# Reading a minibinder's interface with a DUF6794 protein

The target, a bacterial DUF6794 domain-containing protein: MNTFLDKFPSTVEKAVDRLAVDMTFADKTRLANMDEAALIRFHQSYGIFLRNEFRLPGNDLLMKSCLAAADLKTITPGQASYILLKELQKRLLAGNILKVVK

The starting design, an 88-residue minibinder: QNSGGVWNEADQEEFRELAAEFVDDQVQKAFKKGLSKEEAKKIMWKEYGKVFGDIRKQNPANIDFMRQVVSDAFEDTWEVVELLEQQR

A model of the two together, with the target as the first chain:
Amino acid sequence: MNTFLDKFPSTVEKAVDRLAVDMTFADKTRLANMDEAALIRFHQSYGIFLRNEFRLPGNDLLMKSCLAAADLKTITPGQASYILLKELQKRLLAGNILKVVK
Amino acid sequence: QNSGGVWNEADQEEFRELAAEFVDDQVQKAFKKGLSKEEAKKIMWKEYGKVFGDIRKQNPANIDFMRQVVSDAFEDTWEVVELLEQQR
């Protein structure tokens, strides 16, 4: 197993699962209730955290996972972190925080 | 009293919130009008002068900070809205 893969998630699903584990109920509630405009504004700061936390864009596997999720030919690191944020919100809205099954 | 000092963290964060709302509004309007990124940026900087003119005059030590915050917010917001428009 690649040591980098052990430390940093390689898929959107794994990255979102890791983020949700560390969130308080208050944080989850706040994020779940953001409309699109609020989410875009929140990404202006939180996107920096996401890119640093998951080593974007250097985490090539996660970048590829984000690219596939967007169904586009290219994305920027900022677009990748937004995809992660949107997927996290989607799961919180669904009330379905999947735990990673090893 | 303004002693000509650089804003503390709380004041900087307050400005970031104002800038975020301003930039989001400008980018959304630009996409609705079908403007290019460069056209949108020119219009945004003109509006920036109108909206934040008084704050800039009252806080001259923070002008470079304010401009950088708005610029960074624009670049980030443009990338995100561009992604969303491509997916609609």

The site is mostly helical. One stretch of the target presents Glu36, Ile40, Arg41, His43 and Gln44, another presents Gln79, Tyr82 and Ile83, and a loop supplies Leu72 and Thr76. The binder lays helix 3 across this surface, while its helix 1 meets the target at Arg41.

Structures and binding changes alike are a prediction model's estimates, not measurements. Each variant is a single mutation of the template, meaning the best design so far, and is judged against it.

## Along helix 3

The binder with T77F is predicted to be a far weaker hit than the template. Binder Thr77, on helix 3, rests against target Ile40 and hydrogen-bonds to target Gln44. Phenylalanine cannot make that bond and may be too bulky here, but the model cannot place this variant reliably, so there are no new contacts to interpret.

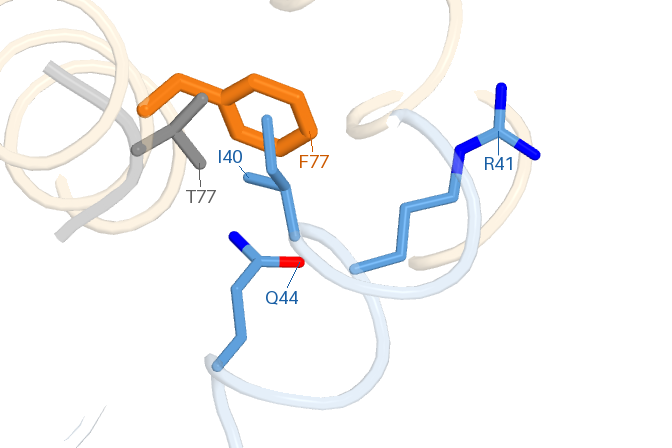
T77F beside target Ile40, Arg41 and Gln44, with the old side chain in gray, the new one in orange and target residues in blue. Only one of the repeated predictions is pictured each time, with dashes for its possible hydrogen bonds; the text counts only contacts that most of the models share.

The model says A73T, one turn earlier, weakens the interface. Binder Ala73 only grazes target Gln44, whereas threonine presses against it. Meanwhile binder Asp76 loses its packing with Gln44, and binder Val80 with target His43, which suggests that the extra bulk displaces more useful contacts.

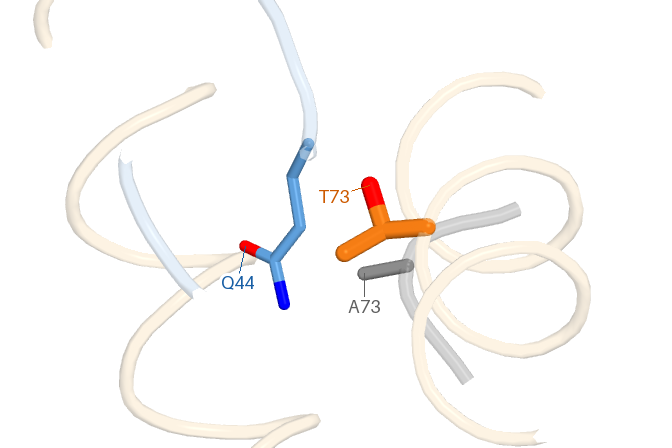
A73T with target Gln44.

When Q86A is applied, at the end of helix 3, binding is expected to strengthen. The glutamine hardly reaches target Leu72, but alanine settles against it, and binder Gln87 gains a hydrogen bond to the backbone of target Ala70. A small nonpolar side chain probably lets the helix end sit closer. This variant becomes the template.

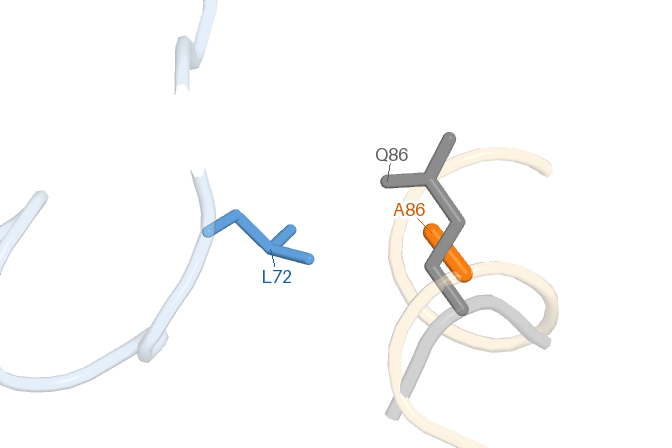
Q86A with target Leu72.

With V81L, the modelled complex seems about as tightly bound. Both valine and leucine only skim target Ile40 from helix 3. Binder Ala20 slips off target Arg41 and binder Leu84 off Ile40, at no evident net cost. The template keeps Val81.

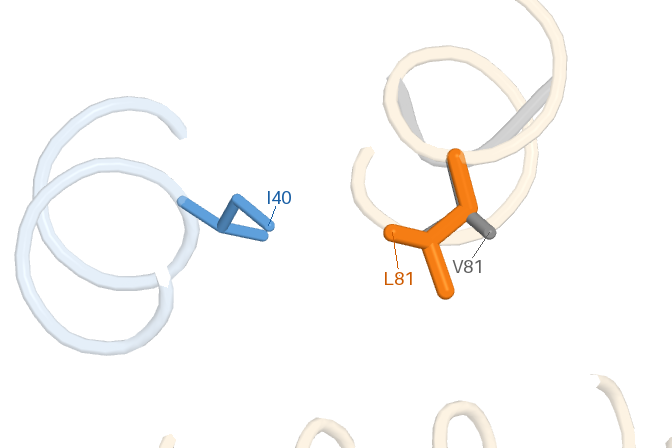
V81L with target Ile40.

## Helix 1 and the end of helix 3

The binder with A20S is predicted to be a hit comparable to the template. On helix 1, alanine leans on target Arg41, while serine instead hydrogen-bonds to target Gln44. It looks like an even trade between two small side chains, and Ala20 stays.

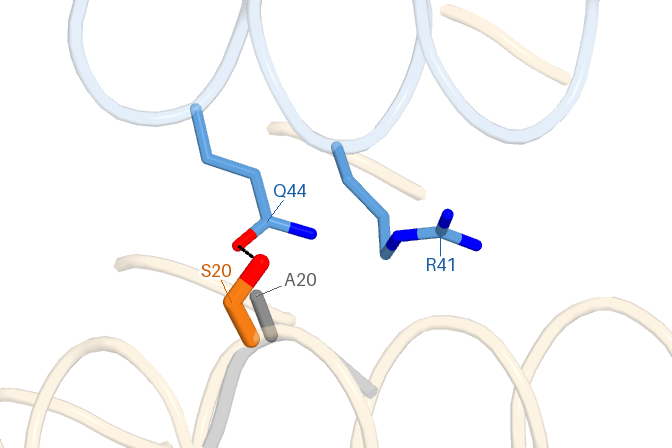
A20S with target Arg41 and Gln44.

According to the model, A86V weakens the interface. Although valine is more hydrophobic than alanine, it makes only glancing contact with target Leu72, and the bond from binder Gln87 to the backbone of target Ala70 disappears. Valine thus resembles the original glutamine, suggesting that small size is what matters at this helix end.

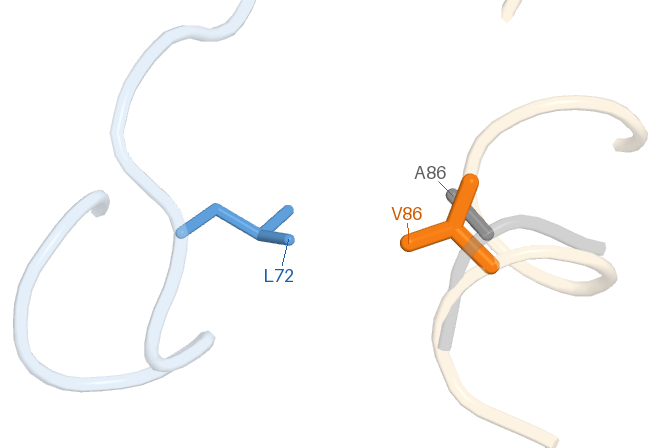
A86V with target Leu72.

When D24L is applied to helix 1, predicted contact with the target strengthens. Binder Asp24 forms a salt bridge with target Arg41. Leucine gives that up and nestles against target Ala37, Ile40 and Arg41. Arginine's long aliphatic stem is a good packing surface, and covering this patch plausibly repays more than an ion pair that competes with water. Leu24 joins Ala86 in the template.

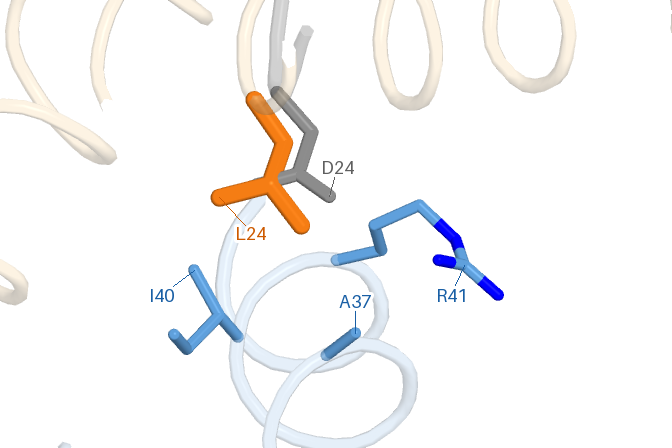
D24L with target Ala37, Ile40 and Arg41.

With L84F, the modelled complex seems far more loosely bound. Binder Leu84, late in helix 3, lies against target Glu36 and Ile40. Phenylalanine keeps both and adds target Tyr82, while binder Gln87 picks up target Leu72. These contacts do not explain the drop, though the rigid ring may strain the fit.

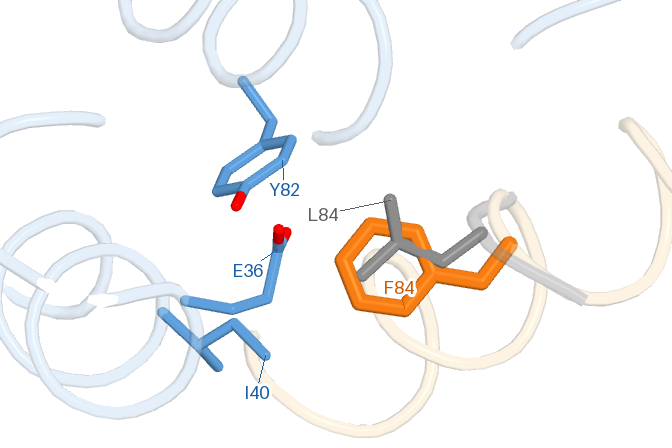
L84F with target Glu36, Ile40 and Tyr82.

## Polar groups around the interface

The binder with E21V is computed to be about as good a hit as the template. Glutamate and valine both rest on target Arg41 from helix 1, so the negative charge appears dispensable here. Glu21 is retained.

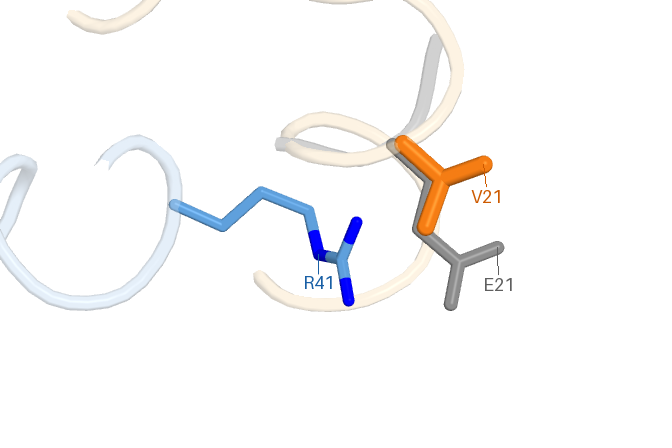
E21V with target Arg41.

The model says E79D leaves the interface essentially intact. Like binder Glu79 on helix 3, aspartate touches and hydrogen-bonds to target Thr76 and keeps a backbone hydrogen bond to target Gln79. The shorter acid apparently reaches well enough, but the template keeps glutamate.

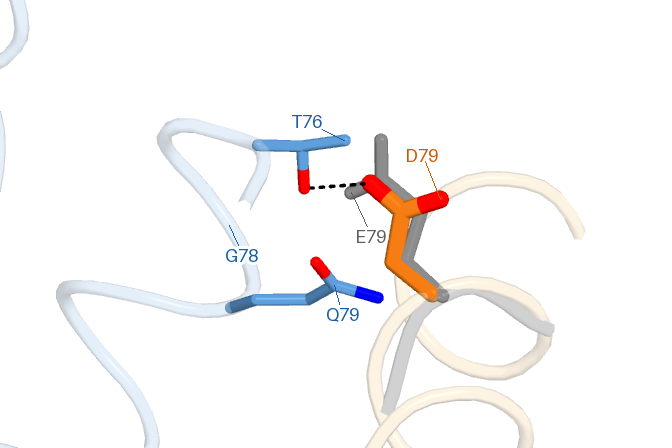
E79D with target Thr76, Gly78 and Gln79.

When L84H is applied, binding is expected to weaken sharply. Histidine stays against target Glu36 and adds a hydrogen bond to it, but lacks leucine's contact with target Ile40. Losing Ile40 is unlikely to be the whole story, since phenylalanine keeps it and also fares badly. Binder position 84 seems to prefer an aliphatic shape to a flat ring.

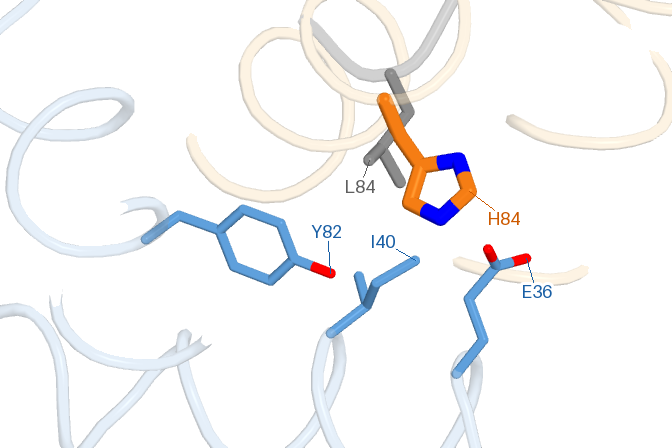
L84H with target Glu36, Ile40 and Tyr82.

## Facing target Arg41 and Gln44

With A73H, the predicted complex seems more loosely bound. Histidine reaches from helix 3 to lie against target Gln44, which alanine scarcely meets, and no other contact is lost. The contacts give no clear cause, but as with threonine, a larger residue here does worse.

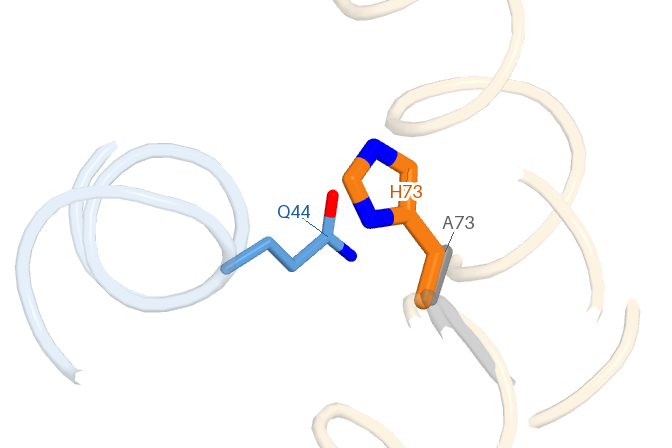
A73H with target Gln44.

The binder with A20L is predicted to be a weaker hit than the template. Leucine keeps alanine's contact with target Arg41 and extends to target Gln44. However, binder Thr77 loses its hydrogen bond to Gln44, and binder Asp76 its packing with target His43. Bulk on helix 1 seems to intrude on the footing of helix 3.

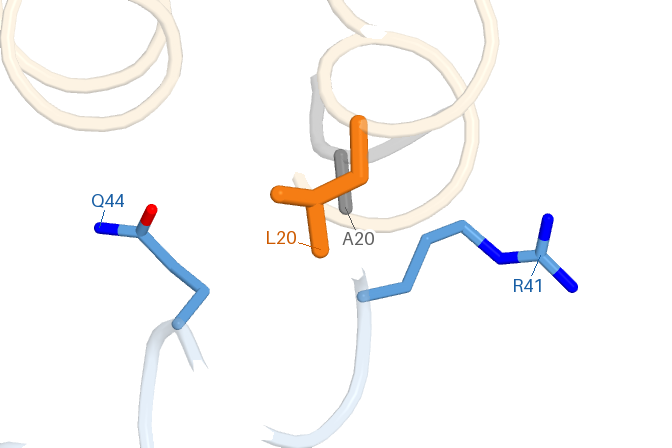
A20L with target Arg41 and Gln44.

In the model, L24Q weakens the interface. Glutamine covers target Ala37, Ile40 and Arg41 as leucine does, and adds hydrogen bonds to Arg41 and the Ala37 backbone. Binder Leu83 also gains target Tyr82. The new bonds may not repay the cost of stripping water from an amide, a reading that also fits leucine's advantage over aspartate.

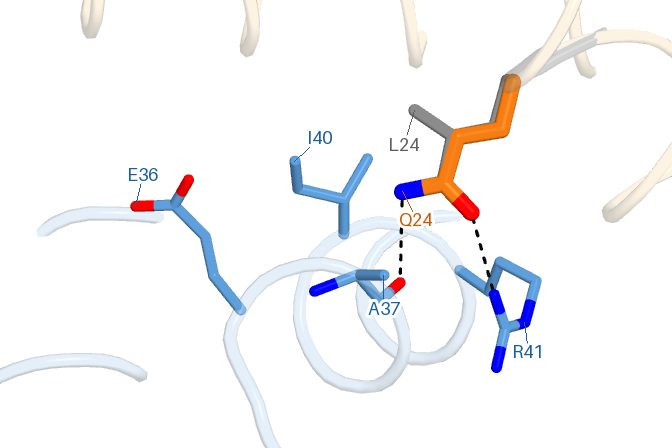
L24Q with target Glu36, Ala37, Ile40 and Arg41.

## The hydrophobic face of helix 3

When V80M is applied, modelled contact with the target weakens. Binder Val80 sits among target Ile40, His43 and Tyr82, and methionine additionally reaches target Gly78 and Gln79. Its neighbours give ground: binder Asp76, Leu83 and Leu84 lose their packing with target His43, Ile83 and Ile40, respectively. The longer side chain probably overfills a space that valine fits.

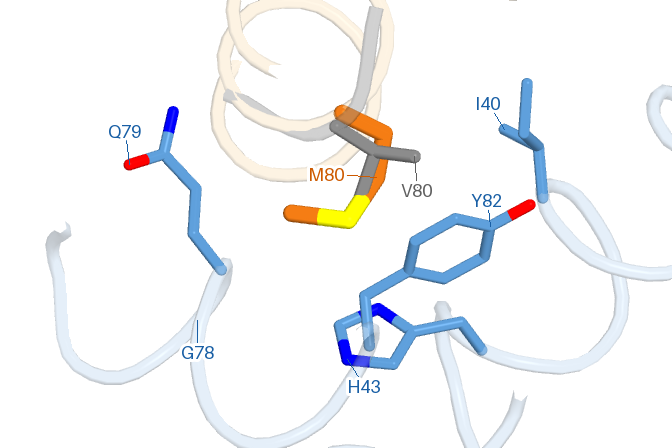
V80M with target Ile40, His43, Gly78, Gln79 and Tyr82.

With L83M, the computed complex seems about as tightly bound. Methionine preserves leucine's contacts with target Gln79 and Ile83 and spreads to target Leu72 and Tyr82, while binder Gln87 replaces binder Ala86 against Leu72. There appears to be room here for a flexible hydrophobic chain, but no benefit, so Leu83 stays.

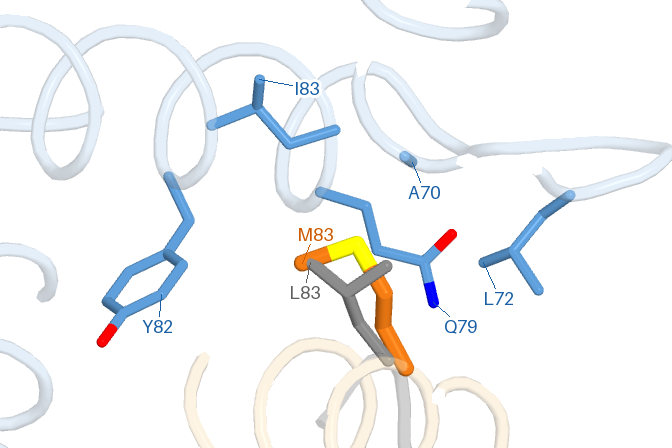
L83M with target Leu72, Gln79, Tyr82 and Ile83.

The binder with L83P is predicted to be a weaker hit. Proline keeps target Gln79 but exchanges target Ile83 for Leu72. Binder Glu79 gains contact with target Gly78, and binder Val81 with target Ile40, yet binder Leu84 leaves target Glu36 and Ile40, and binder Ala86 leaves Leu72. Proline lacks the backbone NH that a helix needs, so the end of helix 3 probably distorts.

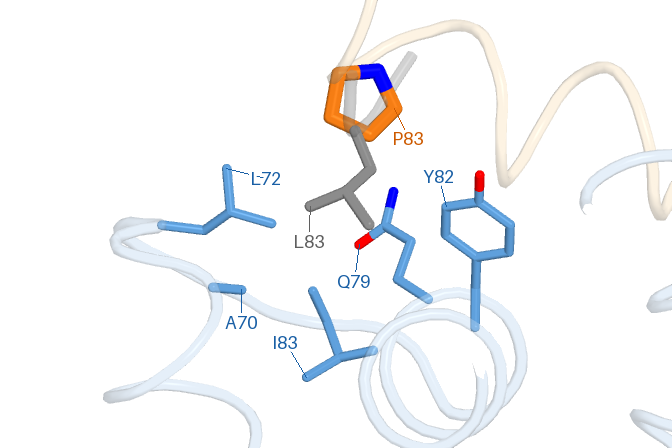
L83P with target Leu72, Gln79, Tyr82 and Ile83.

## Around target His43 and Gln44

The model says A73L greatly weakens the interface. Leucine bears on target Gln44, where alanine only brushes it, and binder Asp76 loses both its hydrogen bond to target His43 and its packing with His43 and Gln44. Threonine, histidine and leucine all make more contact with Gln44 and all do worse, which points to crowding.

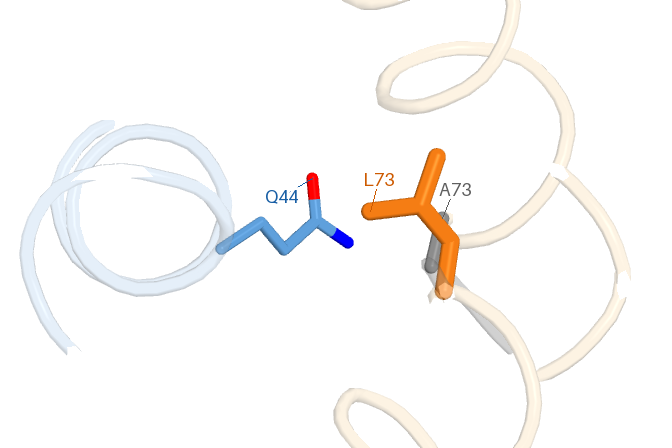
A73L with target Gln44.

When A20T is applied, binding is expected to weaken greatly. Threonine combines alanine's contact with target Arg41 and serine's hydrogen bond to target Gln44, but binder Asp76 no longer rests on target His43, as also happens with A20L. Size alone cannot explain why threonine does so poorly, since leucine is larger. Branching next to the backbone may be particularly awkward at this spot on helix 1.

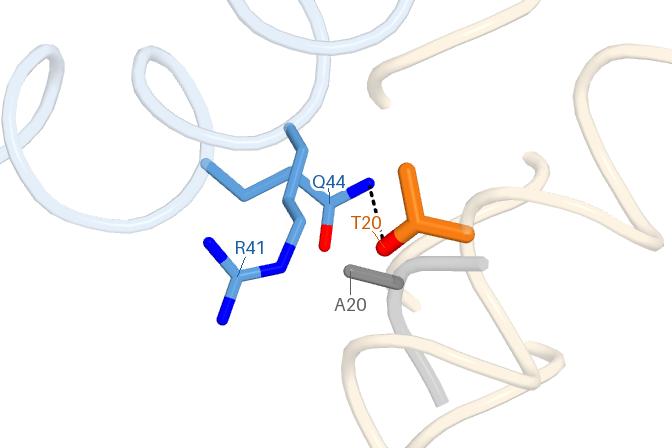
A20T with target Arg41 and Gln44.

## The interface as a whole

The best design carries Q86A and D24L and is predicted to bind far better than the start, with a confidently modelled interface.

Its sequence: QNSGGVWNEADQEEFRELAAEFVLDQVQKAFKKGLSKEEAKKIMWKEYGKVFGDIRKQNPANIDFMRQVVSDAFEDTWEVVELLEAQR

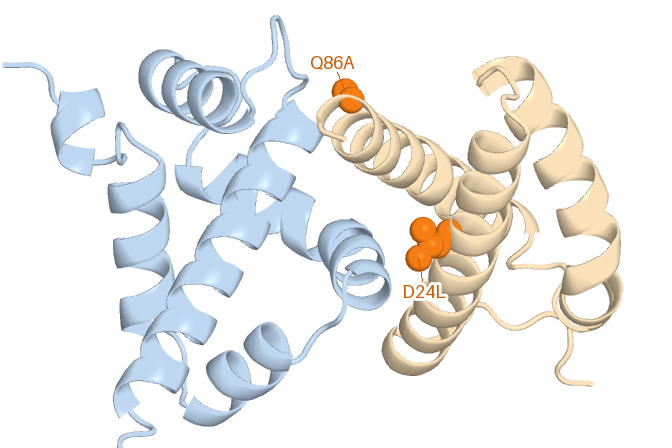
The final complex, with the target in pale blue, the binder in pale orange and the side chains changed by D24L and Q86A as orange spheres.

The predictions favor a binder that covers the target's Ile40, Tyr82 and Ile83 with well-fitted aliphatic side chains: a compact valine at binder position 80, leucine or methionine at 83, and leucine at 84. On helix 1 they favor leucine at 24, against target Ala37, Ile40 and Arg41, over a salt bridge or extra hydrogen bonds.

The binder's polar anchors are Asp76 to target His43, Thr77 to target Gln44, and either acid at 79 to target Thr76. Small residues appear to protect the fit around the hydrogen bonds: alanine at binder position 73, alanine or serine at 20, and alanine at 86, which goes with binder Gln87 reaching the target backbone. Binder positions 21 and 81 tolerate the mutations tried.

The predictions disfavor added bulk at binder positions 20, 73, 80 and 86 beyond those choices, rings at 77 and 84, polar residues at 24, and proline at 83. On this target they favor a side chain that leaves its neighbours seated over one that simply touches more.